# Mutating a helical minibinder against a probable deoxycytidylate deaminase

A loop methionine stood out in the site on the target, a probable deoxycytidylate deaminase from Bilateria: both interface helices of the 67-residue starting binder lay against it. Binding, structures and outcomes were all predicted by computation here, and none came from an assay.

Target sequence: MNGTGDRNSKRTDFLEWQEYFMAVAFLAAKRSKDPCTQVGACIVNDDNVIVGIGYNGMPKGCDDDAFSWAKKSQNRRDNKHLYEVFFLVCHAELNAILNKNCSDIKGCTIYVALFPCNECAKVIIQSGIKEVVYMSDKHAHKCNTIASKKMLNAANVKYR

Starting binder: NDSNASPEALASARAFLAIYRDFFKNLGMEPSPDRRRMILRIGSVIARDLGVSPKQVERIWDELMAE

Predicted starting complex, target first:
């Protein structure tokens, strides 16, 4: 049913909820200062209200100028000063959960660009989120993703 | 098709789609067919009021992924 052009009829080319919330997650990713990987997340309740948004970034008070975004140090002569992104960055899912604008997100759905790592899966489960919608599971074969799916399955958290 | 969209409208649609292109290029992969369809629907809905057709959106996407 196309081409009505009737301004008195409901339009049919609006965003579906899943399209809208995934788009919000990707827009949130554009706030990230990470030079290599920008990820966003969006938490939605059963009434289709957004209750949390996050993107990956350094913890509050850890000014980007004070810390490096380098993935690896080529010179590891002083291990006490490891500034690798792996040790420092908070993931989009964690930030979205902590940014919630309500006291309880039990039963919510999280929209995220990348399938959650094992650490984020733990936080998702403990927060009571019931469903994960992801854009890509690029690392589906890796041990931490397999562990994530095992935990989410055991906790009856859906993912799609 | 292309004849109805201004250069500014096409540039705006491209900038929006580049958000998704950047994600997949960083991953070194293509979206699945279902996810590609989602991206194109999002792009088509947003660019419609700019006069950019769904065919133009798909062409822009394919160009971005080929870069």
């Amino acid at each position: 049913m196309n081409g009505t052009g009737d301004r008195n009829s409901k339009r049919t080319d609006f965003l579906e909820w899943q399209e809208y919330f995934m788009a919000v997650a990707f827009l949130a990713a554009k706030r990230s200062k990470d030079p290599c990987t920008q990820v966003g997340a969006c938490i939605v309740n059963d009434d289709n209200v957004i209750v949390g948004i996050g993107y990956n970034g350094m913890p509050k008070g850890c000014d980007d100028d004070a810390f490096s975004w380098a993935k690896k140090s080529q010179n590891r002569r002083d291990n006490k000063h490891l500034y690798e992104v792996f040790f420092l960055v908070c993931h989009a899912e964690l930030n979205a959960i902590l940014n919630k604008n309500c006291s309880d997100i039990k039963g919510c759905t999280i929209y995220v660009a990348l399938f959650p790592c094992n650490e984020c899966a733990k936080v998702i489960i403990q927060s009571g989120i019931k469903e994960v919608v992801y854009m890509s599971d690029k690392h589906a074969h890796k041990c931490n993703t397999i562990a994530s799916k095992k935990m989410l399955n055991a906790a009856n958290v859906k993912y799609r | 098709n292309d004849s109805n969209a201004s250069p500014e409208a096409l540039a705006s649609a491209r900038a929006f789609l580049a958000i998704y292109r950047d994600f997949f290029k960083n991953l070194g992969m293509e979206p699945s067919p279902d996810r590609r369809r989602m991206i194109l629907r999002i792009g088509s809905v947003i660019a419609r009021d700019l006069g950019v057709s769904p065919k133009q959106v798909e062409r822009i996407w394919d160009e971005l992924m080929a870069e």

Besides that methionine, target Met135, the binder's first helix covered target Phe26 and Lys30, while its second reached the acidic target residues Asp13 and Glu19. Each candidate was made from and compared with the parent sequence, meaning the best design up to that point. Mutations were carried forward only where stated.

## p.Arg41Lys

The p.Arg41Lys candidate scored level with the parent sequence. In the second helix, lysine kept arginine's packing and salt bridge with target Glu19 and added a hydrogen bond to the target's Phe14 backbone. Either long, positive side chain appeared to suit this acidic spot.

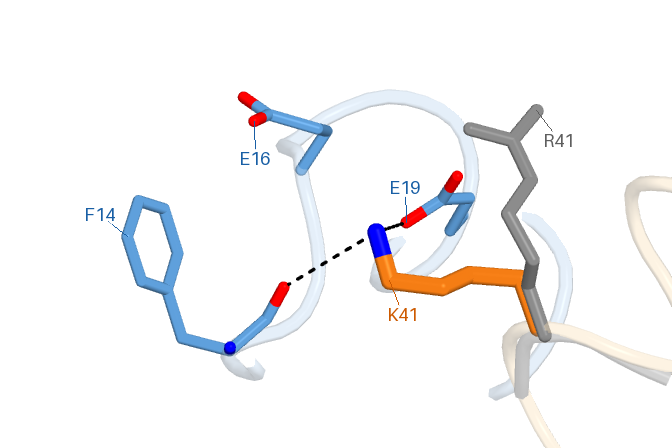
Binder p.Arg41Lys near target Phe14, Glu16 and Glu19, with the old side chain gray, the new one orange and target residues blue. Only one of the repeated predictions is pictured each time, with dashes for its possible hydrogen bonds; the text counts only contacts that most of the models share.

## p.Arg48Lys

Introducing p.Arg48Lys left predicted affinity about unchanged. Both residues at this second-helix position lay against target Asp13 and formed a salt bridge with it, suggesting that arginine's particular shape was dispensable.

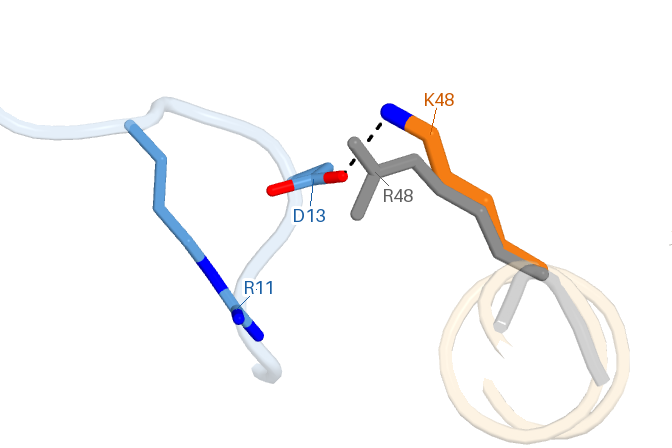
Binder p.Arg48Lys beside target Arg11 and Asp13.

## p.Asn26Val and p.Arg41Tyr

Together, p.Asn26Val and p.Arg41Tyr were strongly disfavored by the calculation. Binder Asn26, in the first helix, had hydrogen-bonded to the target's Cys36 backbone, and binder Arg41 had paired with target Glu19. Valine has no polar side-chain group and tyrosine no positive charge, but the candidate could not be placed reliably, and neither mutation could be singled out.

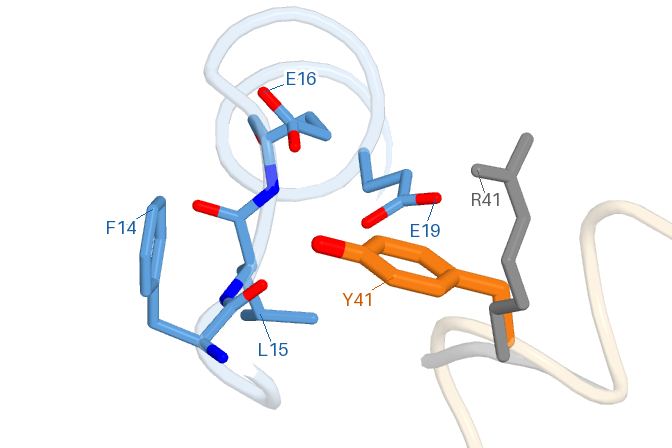
Binder p.Arg41Tyr, laid onto the earlier design's pose, near target Phe14, Leu15, Glu16 and Glu19.

## p.Met29Trp and p.Val45Arg

The candidate carrying p.Met29Trp and p.Val45Arg underperformed in silico. The binder's loop residue Met29 had rested on target Lys138, and its second-helix Val45 on target Asp13, Phe14 and Leu15. Either larger replacement might have crowded the interface, though the new arrangement was too uncertain to tell.

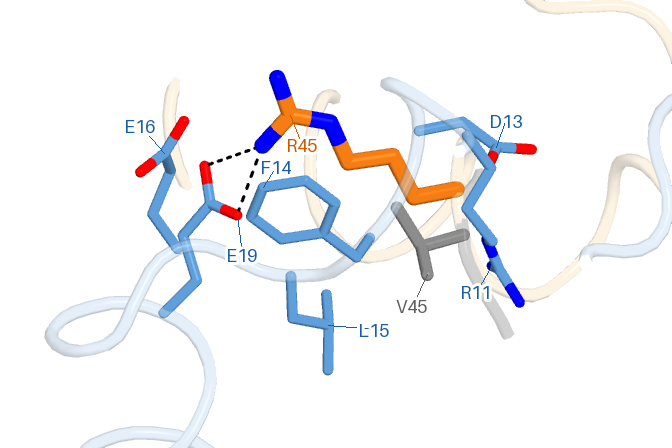
Binder p.Val45Arg near target Arg11, Asp13, Phe14 and Leu15.

## p.Arg35Val

On its own, p.Arg35Val was expected to reduce affinity. From the second helix, arginine had touched target Met135 and hydrogen-bonded to the backbone of target Tyr134 and Arg160. No dependable complex emerged with valine, whose inability to form side-chain hydrogen bonds was a plausible cause.

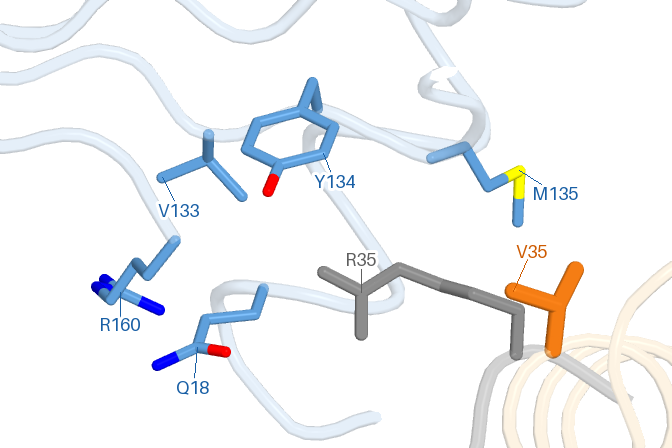
Binder p.Arg35Val beside target Tyr134, Met135 and Arg160.

## p.Met38Gln and p.Arg41Gln

With p.Met38Gln and p.Arg41Gln, the binder scored far below the parent sequence. Its second-helix Met38 had nestled against target Gln18 and Met22, close to where its Arg41 met target Glu19. The glutamines made a greasy position polar and removed a charge. Either could have mattered, and the model settled on no trustworthy placement.

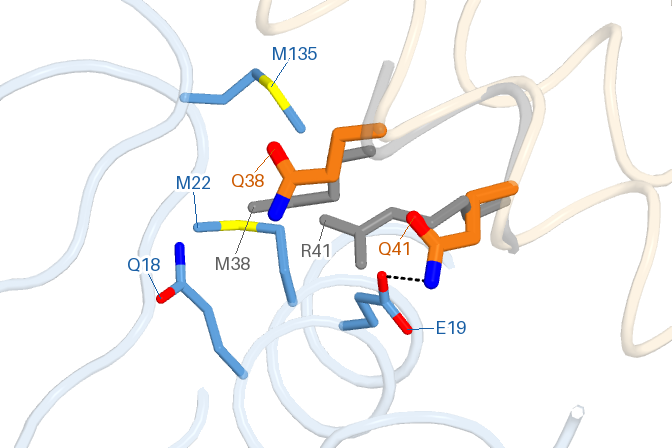
Binder p.Met38Gln and p.Arg41Gln with target Gln18, Glu19, Met22 and Met135.

## p.Val45Met

The calculation disfavored p.Val45Met. Valine had fitted against the target loop from Asp13 to Leu15, whereas methionine's contacts could not be established. Since both are hydrophobic, the result suggested a preference for a compact side chain, consistent with the earlier candidate bearing arginine here.

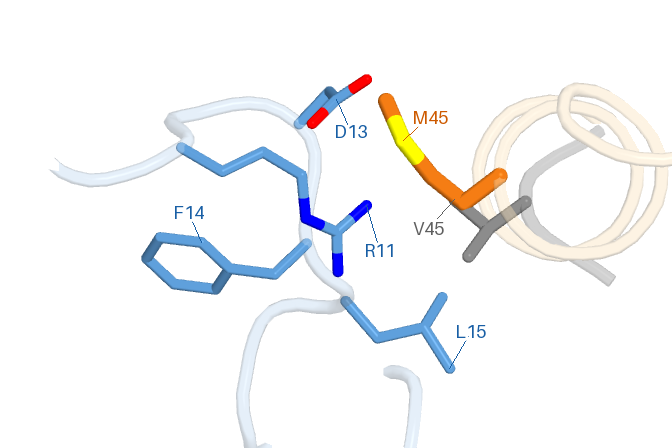
Binder p.Val45Met near target Asp13, Phe14 and Leu15.

## p.Tyr20Phe and p.Asn26Ser

The first-helix pair p.Tyr20Phe and p.Asn26Ser outperformed the parent sequence in silico, and both were carried forward. Binder Phe20 kept tyrosine's contacts with target Phe26 and Met135 and also reached target Ala23. Binder Ser26 gave up the hydrogen bond to target Cys36, only grazing it and Thr37, while binder Leu27 lost touch with target Leu114. Removing a hydroxyl from a nonpolar patch may have helped, but the two mutations were not separated.

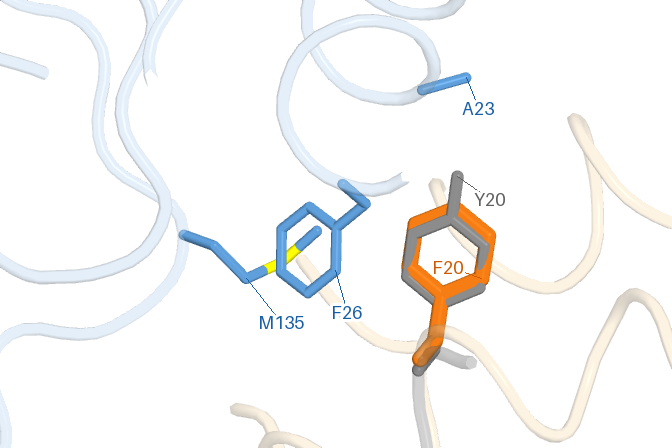
Binder p.Tyr20Phe among target Ala23, Phe26 and Met135.

## p.Ile19Leu and p.Arg35Lys

Combining p.Ile19Leu and p.Arg35Lys made little computed difference. In the first helix, binder Leu19 retained target Lys30 but lost target Phe26. Binder Lys35 still touched target Met135 and bonded to the target backbone at Tyr134, though no longer at Arg160. Elsewhere, binder Met38 gained target Glu19 and binder Ile42 lost target Ala23. The bond to target Arg160 thus seemed expendable.

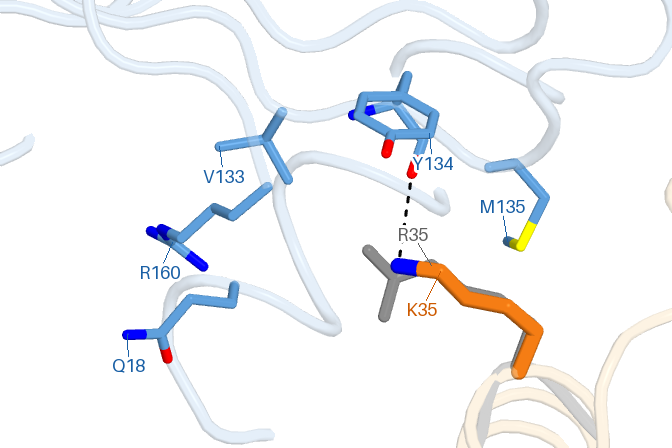
Binder p.Arg35Lys beside target Tyr134, Met135 and Arg160.

## p.Arg41Gln

Made alone, p.Arg41Gln was expected to reduce affinity sharply. Glutamine still lay against target Glu19, but the salt bridge vanished, as did the hydrogen bond that arginine made to the target's Phe14 backbone in this parent sequence. Given that lysine had been tolerated, positive charge was the likely requirement.

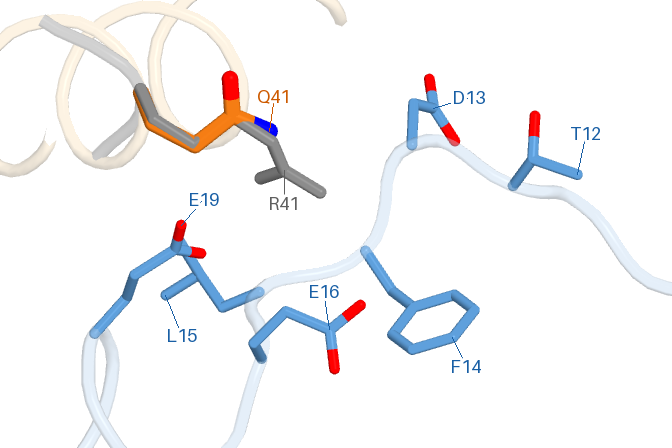
Binder p.Arg41Gln near target Phe14, Glu16 and Glu19.

## p.Phe20Trp

The p.Phe20Trp candidate scored below the parent sequence. Tryptophan met the same target residues, Ala23, Phe26 and Met135. Binder Leu27 regained target Leu114, but binder Ile39 came away from target Met135, hinting that the larger ring disturbed neighboring packing.

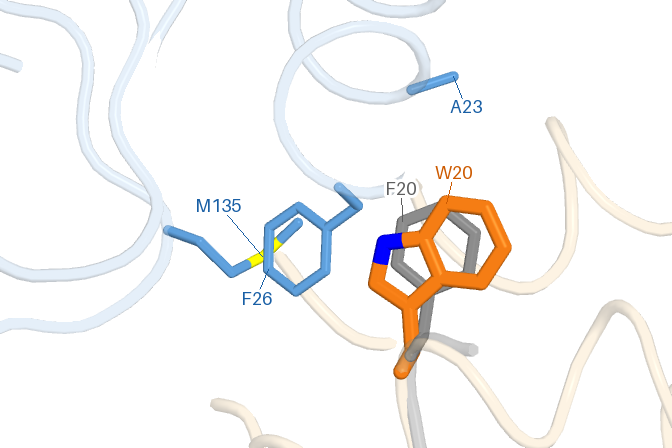
Binder p.Phe20Trp among target Ala23, Phe26 and Met135.

## p.Ser12Ala and p.Met29Glu

The calculation favored p.Ser12Ala with p.Met29Glu, and both entered the parent sequence. In the binder's loop, Glu29 preserved methionine's contact with target Lys138 and added a hydrogen bond to target Ser136, while binder Phe23 lost target Met135. Binder position 12 had no lasting target contact before or after. A carboxylate might have suited the nearby lysine, and alanine might have steadied the first helix, but their shares remained unknown.

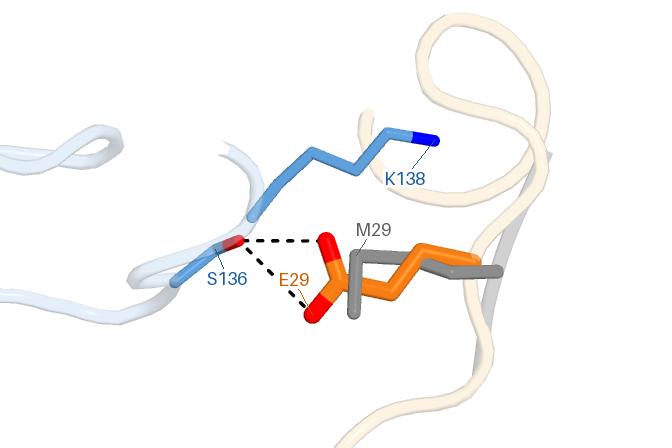
Binder p.Met29Glu beside target Ser136 and Lys138.

## p.Phe24Tyr and p.Ser26Gly

A candidate with p.Phe24Tyr and p.Ser26Gly roughly matched the parent sequence in silico. At binder position 24, in the first helix, packing against target Met135 gave way to a hydrogen bond with its backbone. Glycine shed serine's faint contact with target Cys36 and Thr37. Target Met135 also gained binder Met38 and lost binder Phe20, so the exchanges may have balanced.

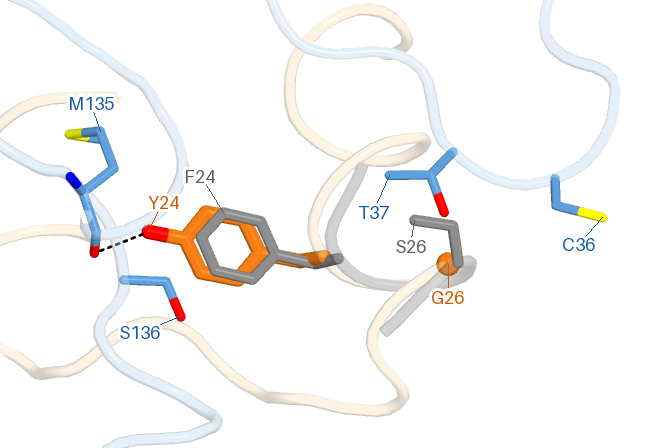
Binder p.Phe24Tyr and p.Ser26Gly with target Cys36, Thr37, Met135 and Ser136.

## p.Phe16Leu

The mutation p.Phe16Leu was essentially neutral in the calculation. Neither side chain at this first-helix position engaged the target consistently, and the loss of contact between binder Phe20 and target Ala23 carried no evident cost.

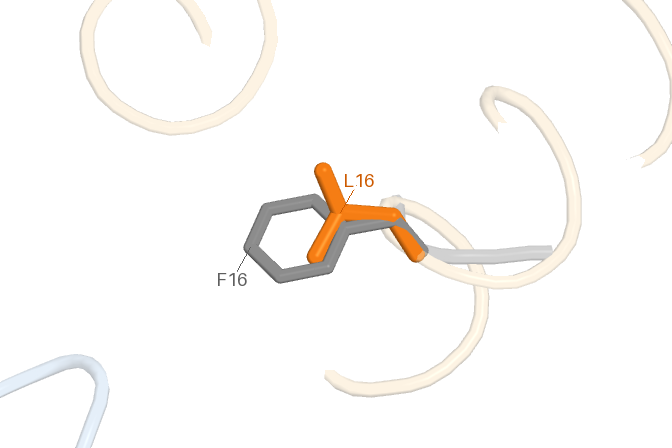
Binder p.Phe16Leu, with no target residue close enough to be drawn.

## p.Glu30Gln and p.Arg35Ser

Predicted affinity held about steady with p.Glu30Gln and p.Arg35Ser. Binder loop position 30 made no persistent target contact in either form. Binder Ser35 stayed against target Met135 and bonded to its backbone, replacing arginine's bonds to target Tyr134 and Arg160. Alongside the lysine and valine results, this suggested that hydrogen bonding mattered more here than length or charge.

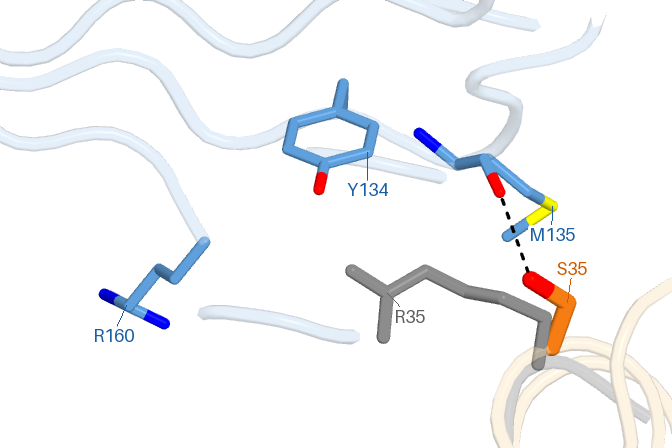
Binder p.Arg35Ser beside target Tyr134, Met135 and Arg160.

## p.Arg21Ala

The p.Arg21Ala mutation was expected to enhance affinity and was retained. The contacts did not explain this, since neither residue steadily touched the target. Alanine may have stabilized the binder's first helix.

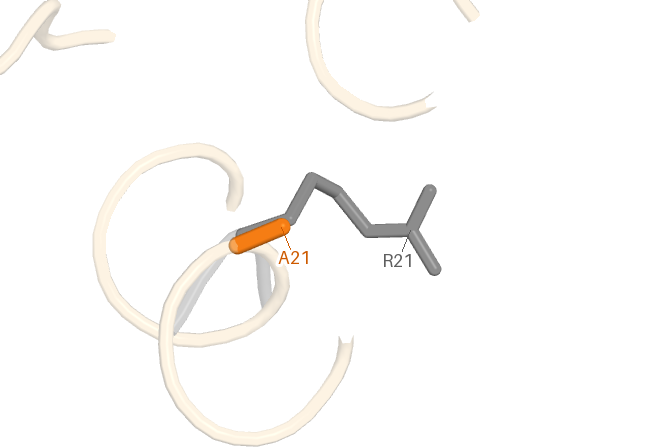
Binder p.Arg21Ala, with no target residue near enough to appear.

## p.Phe20Tyr and p.Phe24Tyr

Pairing p.Phe20Tyr with p.Phe24Tyr gave a candidate that greatly underperformed in silico. Binder Tyr20 held target Phe26 but lost target Ala23 and Met135, and binder Tyr24 again traded packing for a bond to the target's Met135 backbone. Binder Met38 picked up target Glu19 and Met135, while binder Arg35 and Ile42 lost target Arg160 and Ala23, respectively. Binder Tyr24 had been tolerated earlier, so suspicion fell on the hydroxyl at position 20, although a combined effect remained possible.

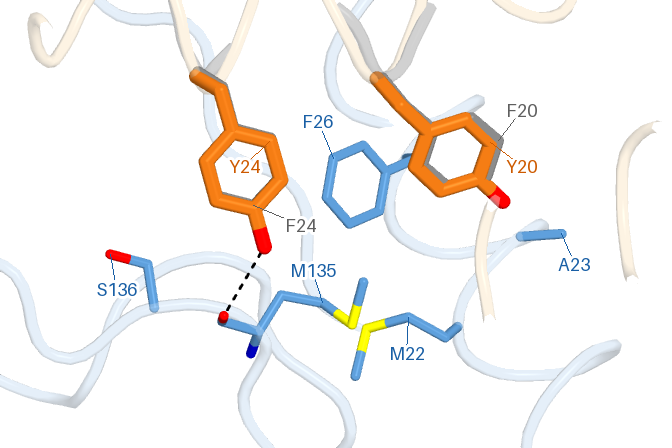
Binder p.Phe20Tyr and p.Phe24Tyr with target Ala23, Phe26 and Met135.

## p.Asp22Arg and p.Ser26Arg

The combination of p.Asp22Arg and p.Ser26Arg scored below the parent sequence. Reversing the charge at binder position 22, in the first helix, removed its salt bridge to target Lys30. Binder Arg26 reached target Cys36 and bonded to its backbone, and binder Phe23 regained target Met135. The lost charge pair may have outweighed these additions, though neither mutation was tested alone.

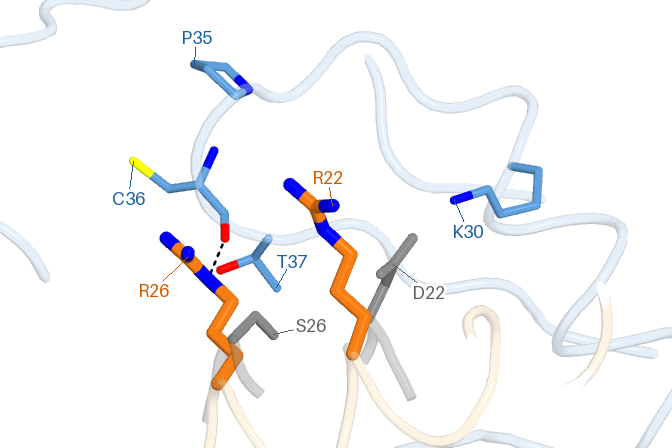
Binder p.Asp22Arg and p.Ser26Arg with target Lys30, Pro35, Cys36 and Thr37.

## p.Phe23Tyr and p.Gly28Val

The calculation heavily disfavored p.Phe23Tyr with p.Gly28Val. In the first helix, binder Tyr23 kept target Phe26, Ala113 and Ser136 but lost target Leu114. In the loop, valine merely brushed target Lys138, as glycine had. Binder Ile19 gained target Leu27, and binder Ile42 lost target Ala23. These modest shifts did not fully explain so large a drop; a poorly accommodated hydroxyl or a loop strained without glycine could have contributed.

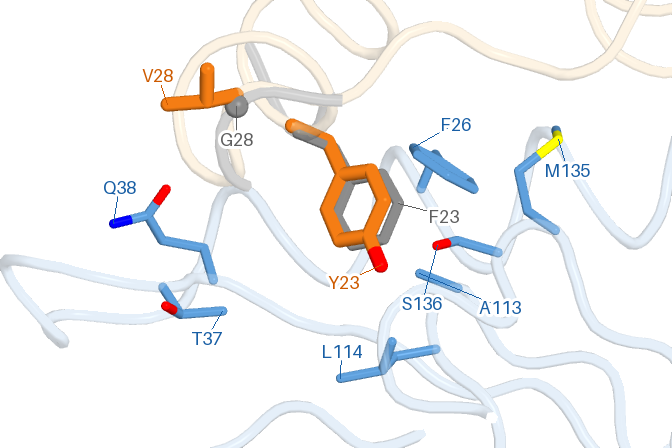
Binder p.Phe23Tyr and p.Gly28Val with target Phe26, Ala113, Leu114 and Ser136.

## The resulting binder

The best design carried p.Ser12Ala, p.Tyr20Phe, p.Arg21Ala, p.Asn26Ser and p.Met29Glu. It scored far above the starting binder, and its interface was predicted with confidence.

Final binder: NDSNASPEALAAARAFLAIFADFFKSLGEEPSPDRRRMILRIGSVIARDLGVSPKQVERIWDELMAE

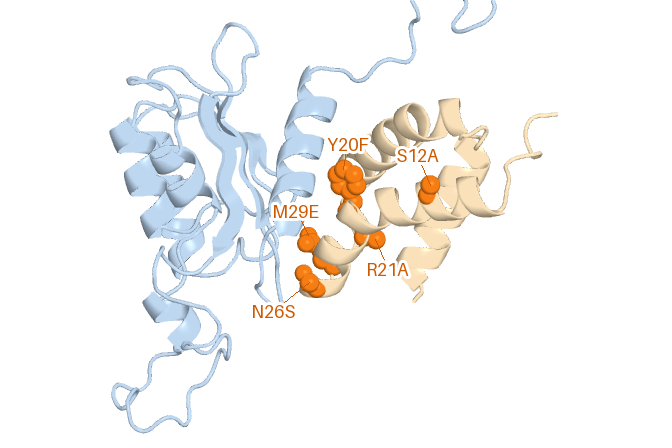
The whole final complex, with the target pale blue, the binder pale orange and side chains that differ from the start as orange spheres.

## What the predictions favored

The predictions favored a hydrophobic center. Binder Ile19, Phe20, Phe23, Phe24 and Ile39 covered the surface around target Phe26, Leu114 and Met135, while binder Met38, Ile42 and a compact Val45 extended the packing from target Met22 to the loop around target Leu15. Phenylalanine appeared to be the best of the rings tried at binder position 20.

Around this center, the clearest preference was for a positive side chain at binder position 41, facing target Glu19. The best design also paired binder Arg48 with target Asp13, where lysine served about equally, and binder Asp22 with target Lys30. It placed binder Glu29 by target Ser136 and Lys138, and a hydrogen-bonding residue at binder position 35 against the target backbone. Away from the interface, alanine was preferred to arginine at binder position 21.

The single mutations argued against neutralizing binder position 41, putting valine at 35, or enlarging 20 or 45. Evidence from paired mutations alone also cautioned against tyrosine at binder positions 20 and 23, charge reversal at 22, and valine in place of the loop glycine at 28.